# Designing a nanobody against a replicative DNA helicase

The target is the replicative DNA helicase from Bacteroides.

Target sequence: MSEIINPQDAELEEIILGSCLIESKAITLIADILRPEAFYNEKNLEIYATLQSMYRNGQKIDIITVKEELARRGKLEFIGGPYTLAHISGV

Starting nanobody, numbered sequentially along the chain: EVQLVESGGGVVQPGGSLRLSCVASRIDFDSALMAWYRQTPGNQRDWLATITSRGRALYADSVKGRFTVSRDNAKNTVYLQMNSLRPEDTALYYCRDDEYDYWGQGTLVTVSS

Predicted starting complex, target first:
Amino acid sequence: MSEIINPQDAELEEIILGSCLIESKAITLIADILRPEAFYNEKNLEIYATLQSMYRNGQKIDIITVKEELARRGKLEFIGGPYTLAHISGV
Amino acid sequence: EVQLVESGGGVVQPGGSLRLSCVASRIDFDSALMAWYRQTPGNQRDWLATITSRGRALYADSVKGRFTVSRDNAKNTVYLQMNSLRPEDTALYYCRDDEYDYWGQGTLVTVSS
């Protein structure tokens, strides 16, 4: 059961998301236990929801595919554009 | 099989209001992340709003302050209250369980004088 994370944990949220973007297996460890609503930052919530959806639909997850899926859903601008994904992944 | 059925669309004057409904079946609605999208001809579907299983709502900037998403888990239904409608809100409106790639036929909203 996931709960809203402390607002001061924004860096933790980014670490979780970055791990999923870089390590394709990271999402398999958390998809069934971490719900999108656990993310306090709205942009991080929507990024994770997209990651979780891609995982459940058998889609490959990397920075490029996640960017394209966010764009397809009309959410890329909301989360701050491709720069946000690059920042989170540490590139 | 999963079914999402949108309703409540119609023709309305600028400045008017409409309430859309989406009834879901054969999903775990109480745990679902539900969302509303819209599509105009020749364009991809645009995200409008998301509502979490516990009722937290998120909005795209284009509709924030005018649209309100809500849910009634007892009825497996998500709603989109649309106020202060403008001609550019004319579109086919879809609901979705955002974890999956299932779409209904949508409900048409036309805003014209």
């Amino acid at each position: 059961m996931s709960e809203i994370i402390n607002p001061q944990d924004a860096e933790l949220e980014e670490i979780i998301l970055g791990s999923c973007l870089i390590e394709s297996k990271a999402i398999t460890l958390i998809a069934d236990i971490l719900r999108p609503e656990a993310f306090y930052n709205e942009k991080n919530l929507e990024i994770y929801a997209t990651l979780q959806s891609m995982y459940r639909n058998g889609q490959k997850i990397d920075i490029i595919t996640v960017k394209e899926e966010l764009a397809r859903r009309g959410k890329l601008e909301f989360i701050g554009g491709p720069y946000t994904l690059a920042h989170i992944s540490g590139v | 099989e999963v079914q999402l059925v949108e309703s409540g669309g119609g023709v309305v004057q600028p400045g008017g209001s409409l309430r859309l409904s989406c009834v879901a079946s054969r999903i775990d609605f109480d745990s679902a992340l539900m969302a509303w999208y819209r599509q105009t001809p020749g364009n991809q579907r645009d995200w409008l709003a998301t509502i979490t299983s516990r009722g937290r709502a998120l909005y795209a900037d284009s509709v924030k302050g005018r649209f309100t998403v809500s849910r009634d888990n007892a009825k497996n239904t998500v709603y989109l209250q649309m106020n202060s409608l403008r001609p550019e809100d004319t579109a086919l409106y879809y609901c979705r369980d955002d974890e999956y790639d299932y779409w209904g036929q949508g409900t048409l909203v036309t805003v014209s004088s």

Every structure and binding outcome here comes from computation, not experiment.

## CDR2 and the target's glutamates

Round 1 makes T52H in the binder's CDR2, where the threonine rests against target E37. For the T52H variant, we'd expect binding to be weaker than that of the running best, here the starting design. The histidine keeps E37, reaches target L45 and hydrogen-bonds to target E46, but binder T50 loses its own bond to E46. That may be a poor trade in this setting.

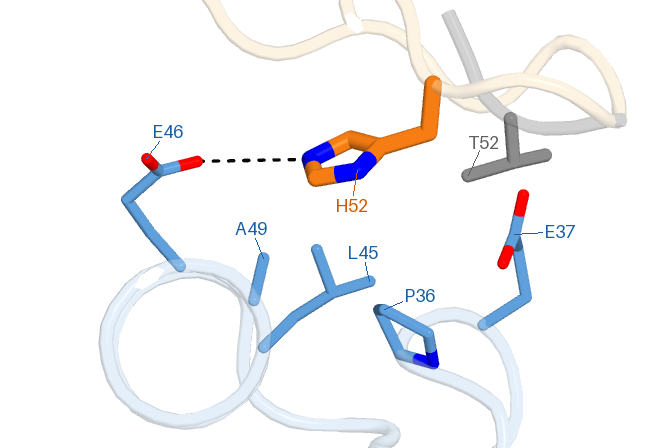
T52H near target E37, L45 and E46, with the old side chain gray, the new one orange and target residues blue. Each close-up shows one of several predicted models, with close polar atoms joined by dashes; only those that persist from model to model count as bonds in the text.

Round 2 tries S53M, replacing a binder serine that hydrogen-bonds to target R35 and E37. With S53M, the modelled association seems to hold. Methionine simply lies against R35, so the added packing may offset the lost bonds. Serine stays, as a tie does not displace the running best.

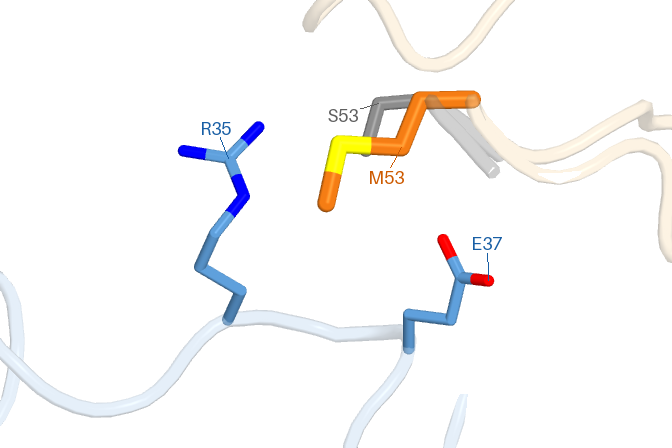
S53M beside target R35 and E37.

Round 3 tests Y59H, at a tyrosine that only grazes target F78. In our computational screen, Y59H is predicted to leave binding unchanged. Histidine is just as marginal a contact, suggesting that this position contributes little.

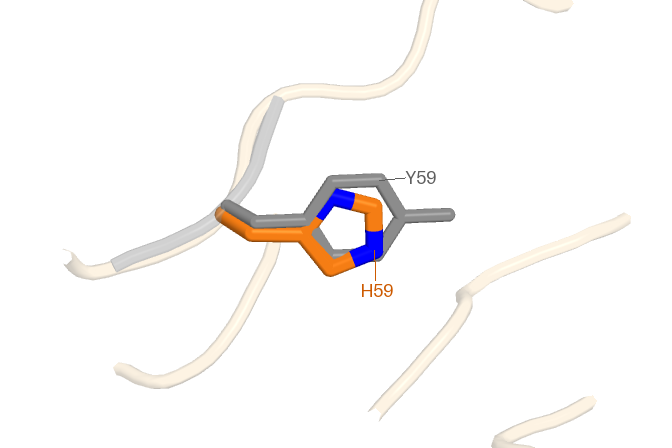
Y59H, with no target residue close enough to be drawn.

Round 4 introduces L58E, where the binder's leucine nestles against target E42, L45 and E46. With L58E installed, the nanobody is predicted to be an inferior binder. The modelled complex is too uncertain for its contacts to be read, although a carboxylate between two target glutamates would plausibly be repelled.

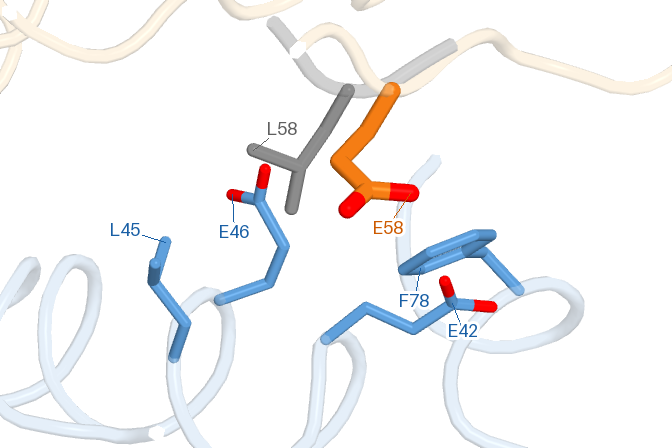
L58E with target E42, L45, E46 and F78.

Round 5 gives the same leucine's position the opposite charge, with L58R. Relative to the running best, L58R makes the predicted interaction far weaker. Again the binder cannot be placed reliably. Nearby glutamates might seem to invite arginine, but both charges fare poorly, which suggests a site suited to a compact nonpolar group. Even glutamate offers hydrocarbon surface along its stem.

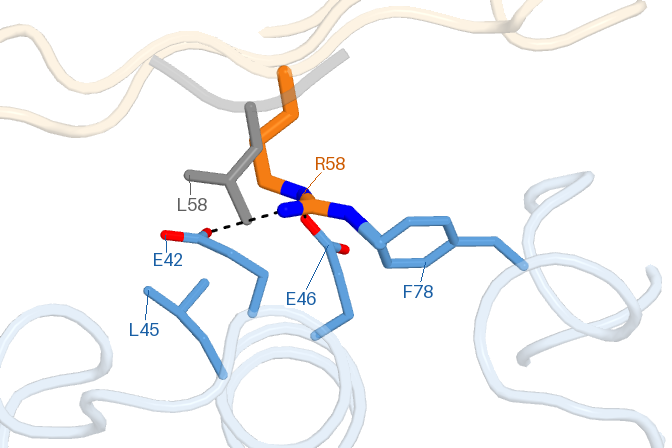
L58R with target E42, L45, E46 and F78.

Round 6 makes T50N, at the binder threonine that hydrogen-bonds to target E46. Probably, going by the prediction, T50N leaves the nanobody binding just as tightly. Asparagine bonds to the same partner, so either small polar side chain appears adequate. The starting design remains the running best.

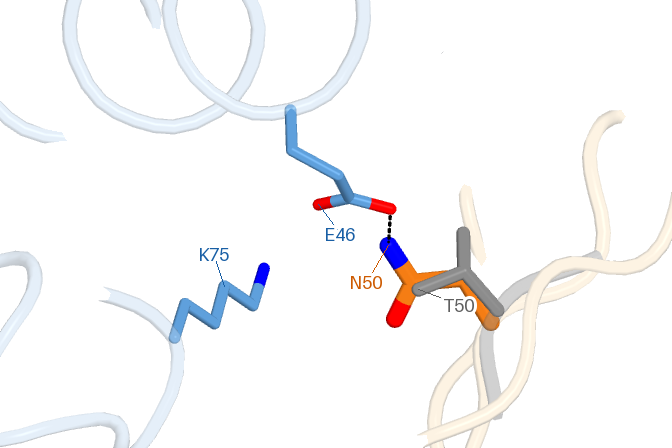
T50N near target E46 and K75.

## CDR3 beside target K75

Round 7 moves to CDR3 with D98E. The aspartate forms a salt bridge with target K75 and a backbone hydrogen bond with target R73, while lying near the like charge of target E46. For the D98E variant, we'd expect binding to be stronger than the running best's. Glutamate keeps the salt bridge and remains near E46, but its backbone hydrogen bond is with target S53. The extra methylene may let the loop settle more comfortably while still reaching K75. D98E is carried forward.

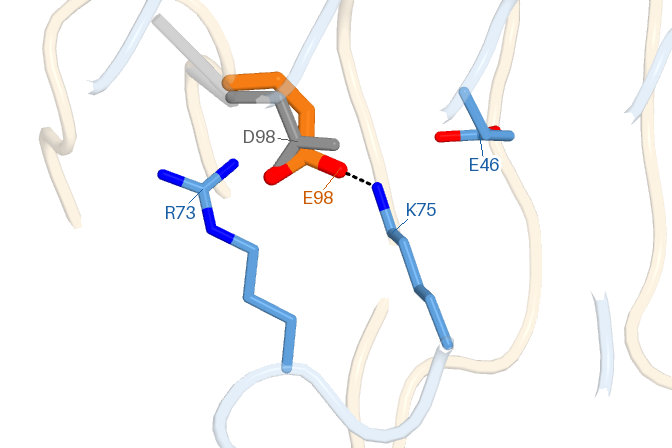
D98E among target E46, R73 and K75.

## CDR2 and its neighbouring loops

Round 8 tries L58V. In the running best, this leucine touches target E42, L45, E46 and F78. With L58V, the modelled association seems to improve. Valine gives up L45 and keeps the other neighbours. It is nonpolar, unlike the charged replacements, and its smaller size probably fits this surface more easily than leucine does. L58V joins D98E in the running best.

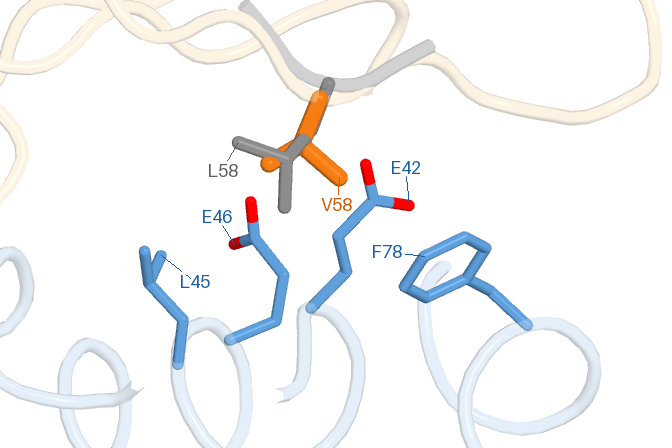
L58V with target E42, L45, E46 and F78.

Round 9 combines L33K+T52V+E99D. Binder L33, in CDR1, touches target P36, and T52 touches target E37. Binder E99, in CDR3, lies against target Q52 and R56 and forms a salt bridge with that arginine. In our screen, the combination is predicted to weaken binding.

The new lysine meets target A49 and hydrogen-bonds to target Q52 and S53, but sits near the positive charge of target R56. Valine still touches E37, and the aspartate keeps the salt bridge while bonding to target S53 and N57. Elsewhere, binder W47 loses its backbone bond to target R73. Repulsion at the lysine is a plausible cost, though no single mutation can be blamed.

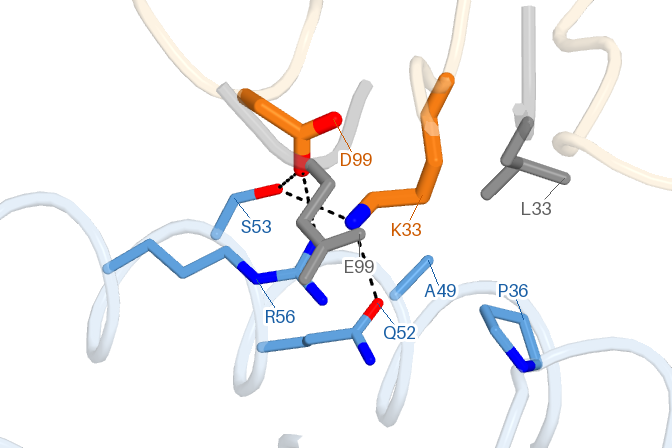
E99D and L33K near target P36, A49, Q52, S53 and R56.

Round 10 repeats T52H, now alongside L58V+D98E, with the threonine still resting on target E37. With T52H installed, the nanobody is predicted to be an equivalent binder. Histidine again touches target E37 and L45 and bonds to E46. This time the binder shifts: its Y37 bonds to the backbone of target R73 and its T50 to target K75, while its L33 leaves target P36 and its W47 loses the backbone bond to R73. Gains and losses seem to cancel, so histidine's value apparently depends on its surroundings. The mutation is not kept.

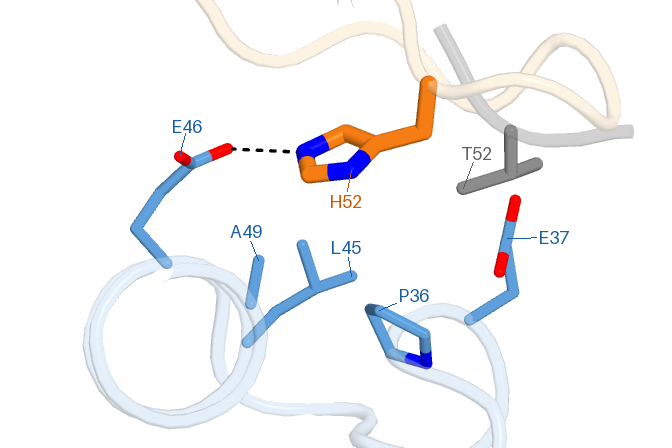
T52H near target P36, E37, L45, E46 and A49.

Round 11 makes R56F in the binder's CDR2. This arginine hydrogen-bonds to the backbone of target F39 and Y40 and leans on Y40. Probably, R56F leaves the nanobody binding far less tightly, as modelled. The binder moves, and phenylalanine touches only target E42. An uncharged ring with no hydrogen-bond donor is likely a poor substitute among backbone carbonyls and acidic side chains.

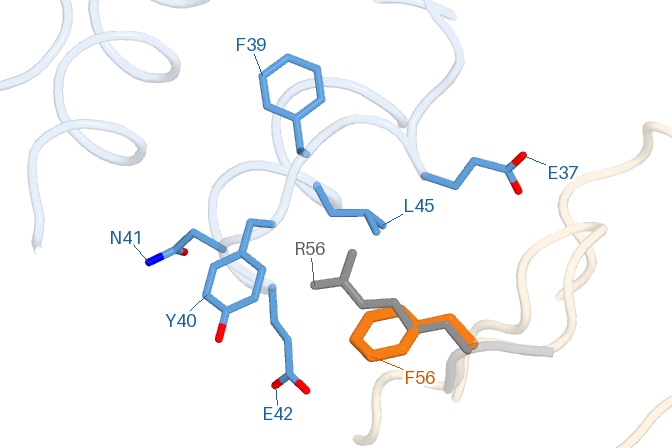
Binder R56F near target E37, F39, Y40, E42 and L45.

Round 12 combines L33A+T52H+E99D. Beforehand, the leucine touches target P36, the threonine touches target E37, and the glutamate contacts target Q52 and pairs with target R56. For this variant, we'd expect binding to be stronger than the running best's.

Alanine makes no lasting contact, while histidine again touches target E37 and L45 and bonds to E46. Aspartate exchanges the salt bridge for backbone hydrogen bonds with target S53 and N57. Binder Y37 takes over from W47 in bonding to the backbone of target R73, and binder T50 switches from target E46 to K75. Since T52H alone ties, the gain seems to need L33A, E99D or both. Perhaps a small residue at position 33 lets the loops settle together. All three mutations are carried forward.

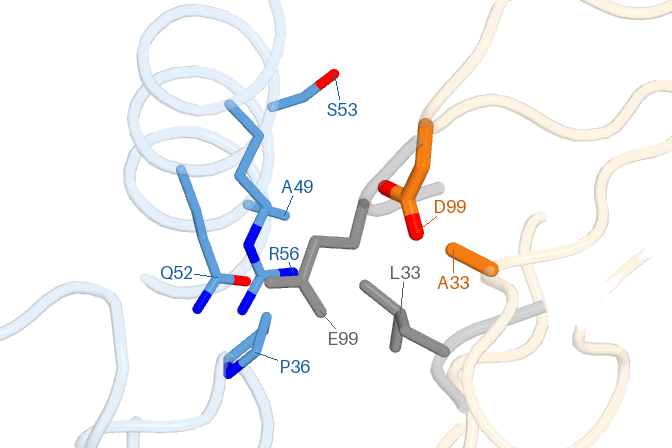
E99D and L33A near target P36, A49, Q52, S53 and R56.

Round 13 tries H52R, replacing the histidine that touches target E37 and L45 and bonds to E46. With H52R, the modelled association seems to deteriorate. Arginine lies against target P36 and E37, loses the E46 bond and approaches the like charge of target K75. Binder S53 and R54 also lose their backbone hydrogen bonds with E37. The longer side chain probably unsettles CDR2, outweighing new salt bridges from CDR3 to target R73.

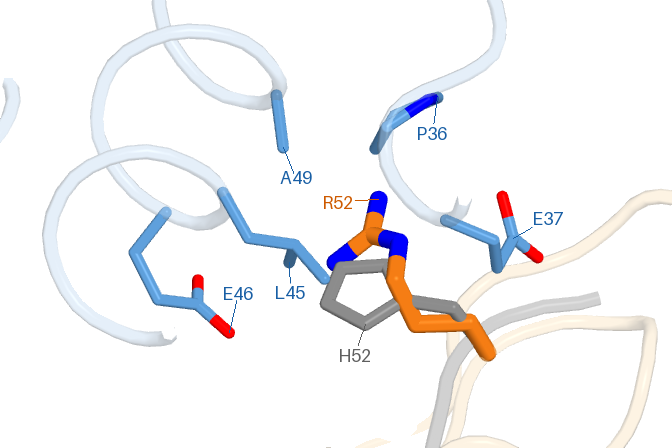
H52R near target P36, E37, L45 and E46.

## Charged side chains in CDR2 and CDR3

Round 14 reverses a CDR3 charge with R96E, where the binder's arginine sits near the similarly positive target R72. In our screen, R96E is predicted to leave binding unchanged. Glutamate finds no steady partner, which suggests that the original repulsion matters little. The running best keeps its arginine.

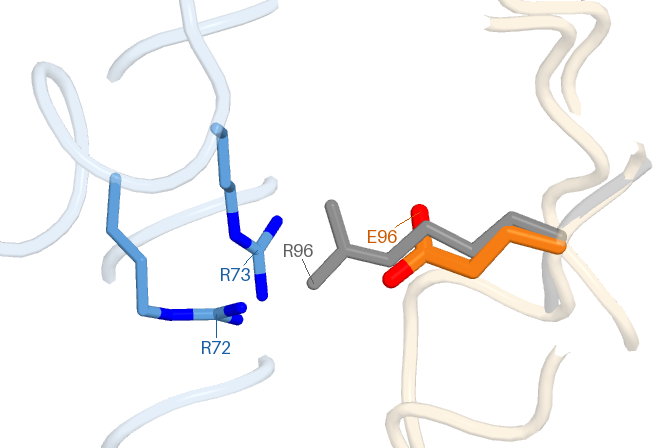
R96E near target R72 and R73.

Round 15 tests R56K. The binder's arginine now touches target E37 and L45, besides bonding to the backbone of target F39 and Y40. With R56K installed, the nanobody is expected to be an equivalent binder. Lysine loses those backbone bonds but keeps the packing and gains a salt bridge with target E42. Set against phenylalanine, this suggests that a long, positive side chain matters more than its exact partners. Arginine stays.

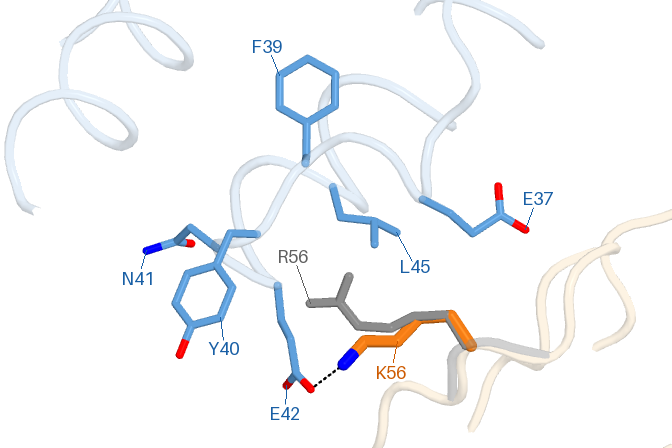
Binder R56K near target E37, F39, Y40, E42 and L45.

Round 16 combines R54Y+R56F+R96D. Binder R54 lies against target R35, a like charge, and target E37, with which it shares a backbone hydrogen bond. Binder R56 holds the backbone of target F39 and Y40, and binder R96 sits near target R72. Relative to the running best, the combination makes the predicted interaction far weaker.

Tyrosine touches target P36 and E37 without the hydrogen bond, phenylalanine touches only target L45, and aspartate has no stable contact. Binder H52 and S53 also lose hold of E37. R56F is the likeliest cause, given its large cost alone in round 11, though the other mutations may contribute.

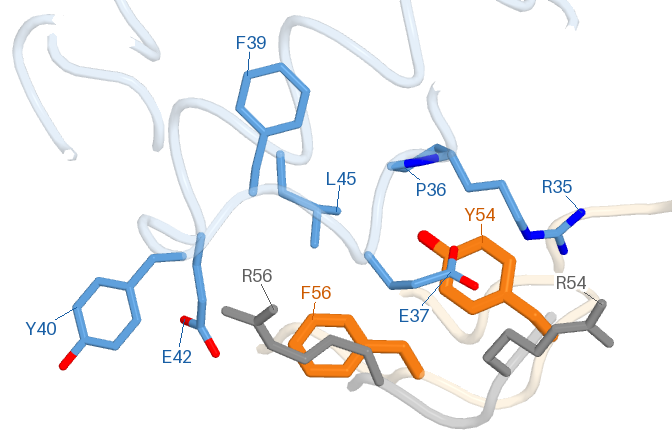
Binder R56F and R54Y near target R35, P36, E37, F39, Y40 and L45.

Round 17 makes E98D, restoring the starting residue. The glutamate pairs with target K75, lies near target E46 and now has a backbone hydrogen bond with target R73. Probably, on the computed evidence, E98D leaves the nanobody binding just as tightly. Aspartate makes the same contacts, which do not explain why the extra length helps in round 7 but not here. Glutamate is retained.

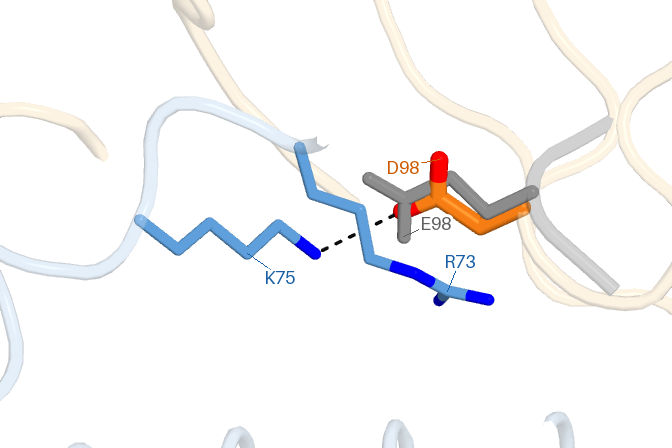
E98D beside target R73 and K75.

## The whole interface

The overall best design is that of round 12, carrying L33A+T52H+L58V+D98E+E99D. It is predicted to bind far better than the starting nanobody, and its interface is modelled with confidence.

Final sequence: EVQLVESGGGVVQPGGSLRLSCVASRIDFDSAAMAWYRQTPGNQRDWLATIHSRGRAVYADSVKGRFTVSRDNAKNTVYLQMNSLRPEDTALYYCRDEDYDYWGQGTLVTVSS

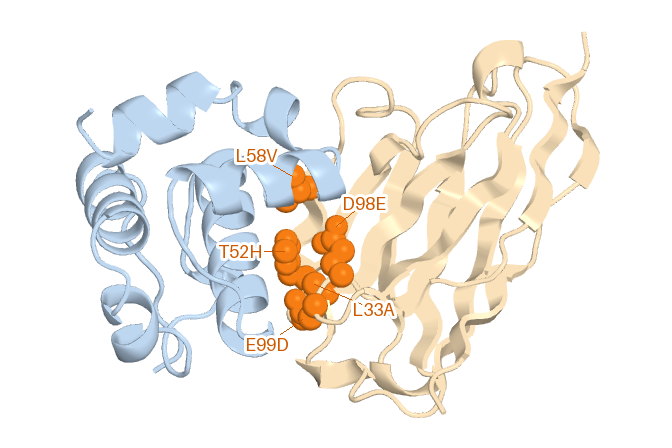
The final complex, with the target pale blue, the binder pale orange and side chains that differ from the start as orange spheres.

The predictions favor a CDR2 fitted to the target's acidic stretch from E37 to E46. Binder position 56 wants a long positive side chain, either arginine to reach the backbone of target F39 and Y40 or lysine to pair with target E42. Position 58 wants a compact nonpolar residue, valine being the best tried. Position 50 accepts threonine or asparagine, while histidine at 52 is favored only in the company of alanine at 33 and aspartate at 99.

On the target's basic side, the favored design pairs acidic binder residues at 98 and 101 with target K75 and R72, respectively. Framework Y37 and W47 cover target R73, G74, K75 and F78, and framework K64 pairs with target E42. Binder positions 53, 59 and 96 tolerate the single mutations tried.

The predictions argue against either charge at binder position 58, phenylalanine at 56, arginine at 52 and, less certainly, lysine at 33.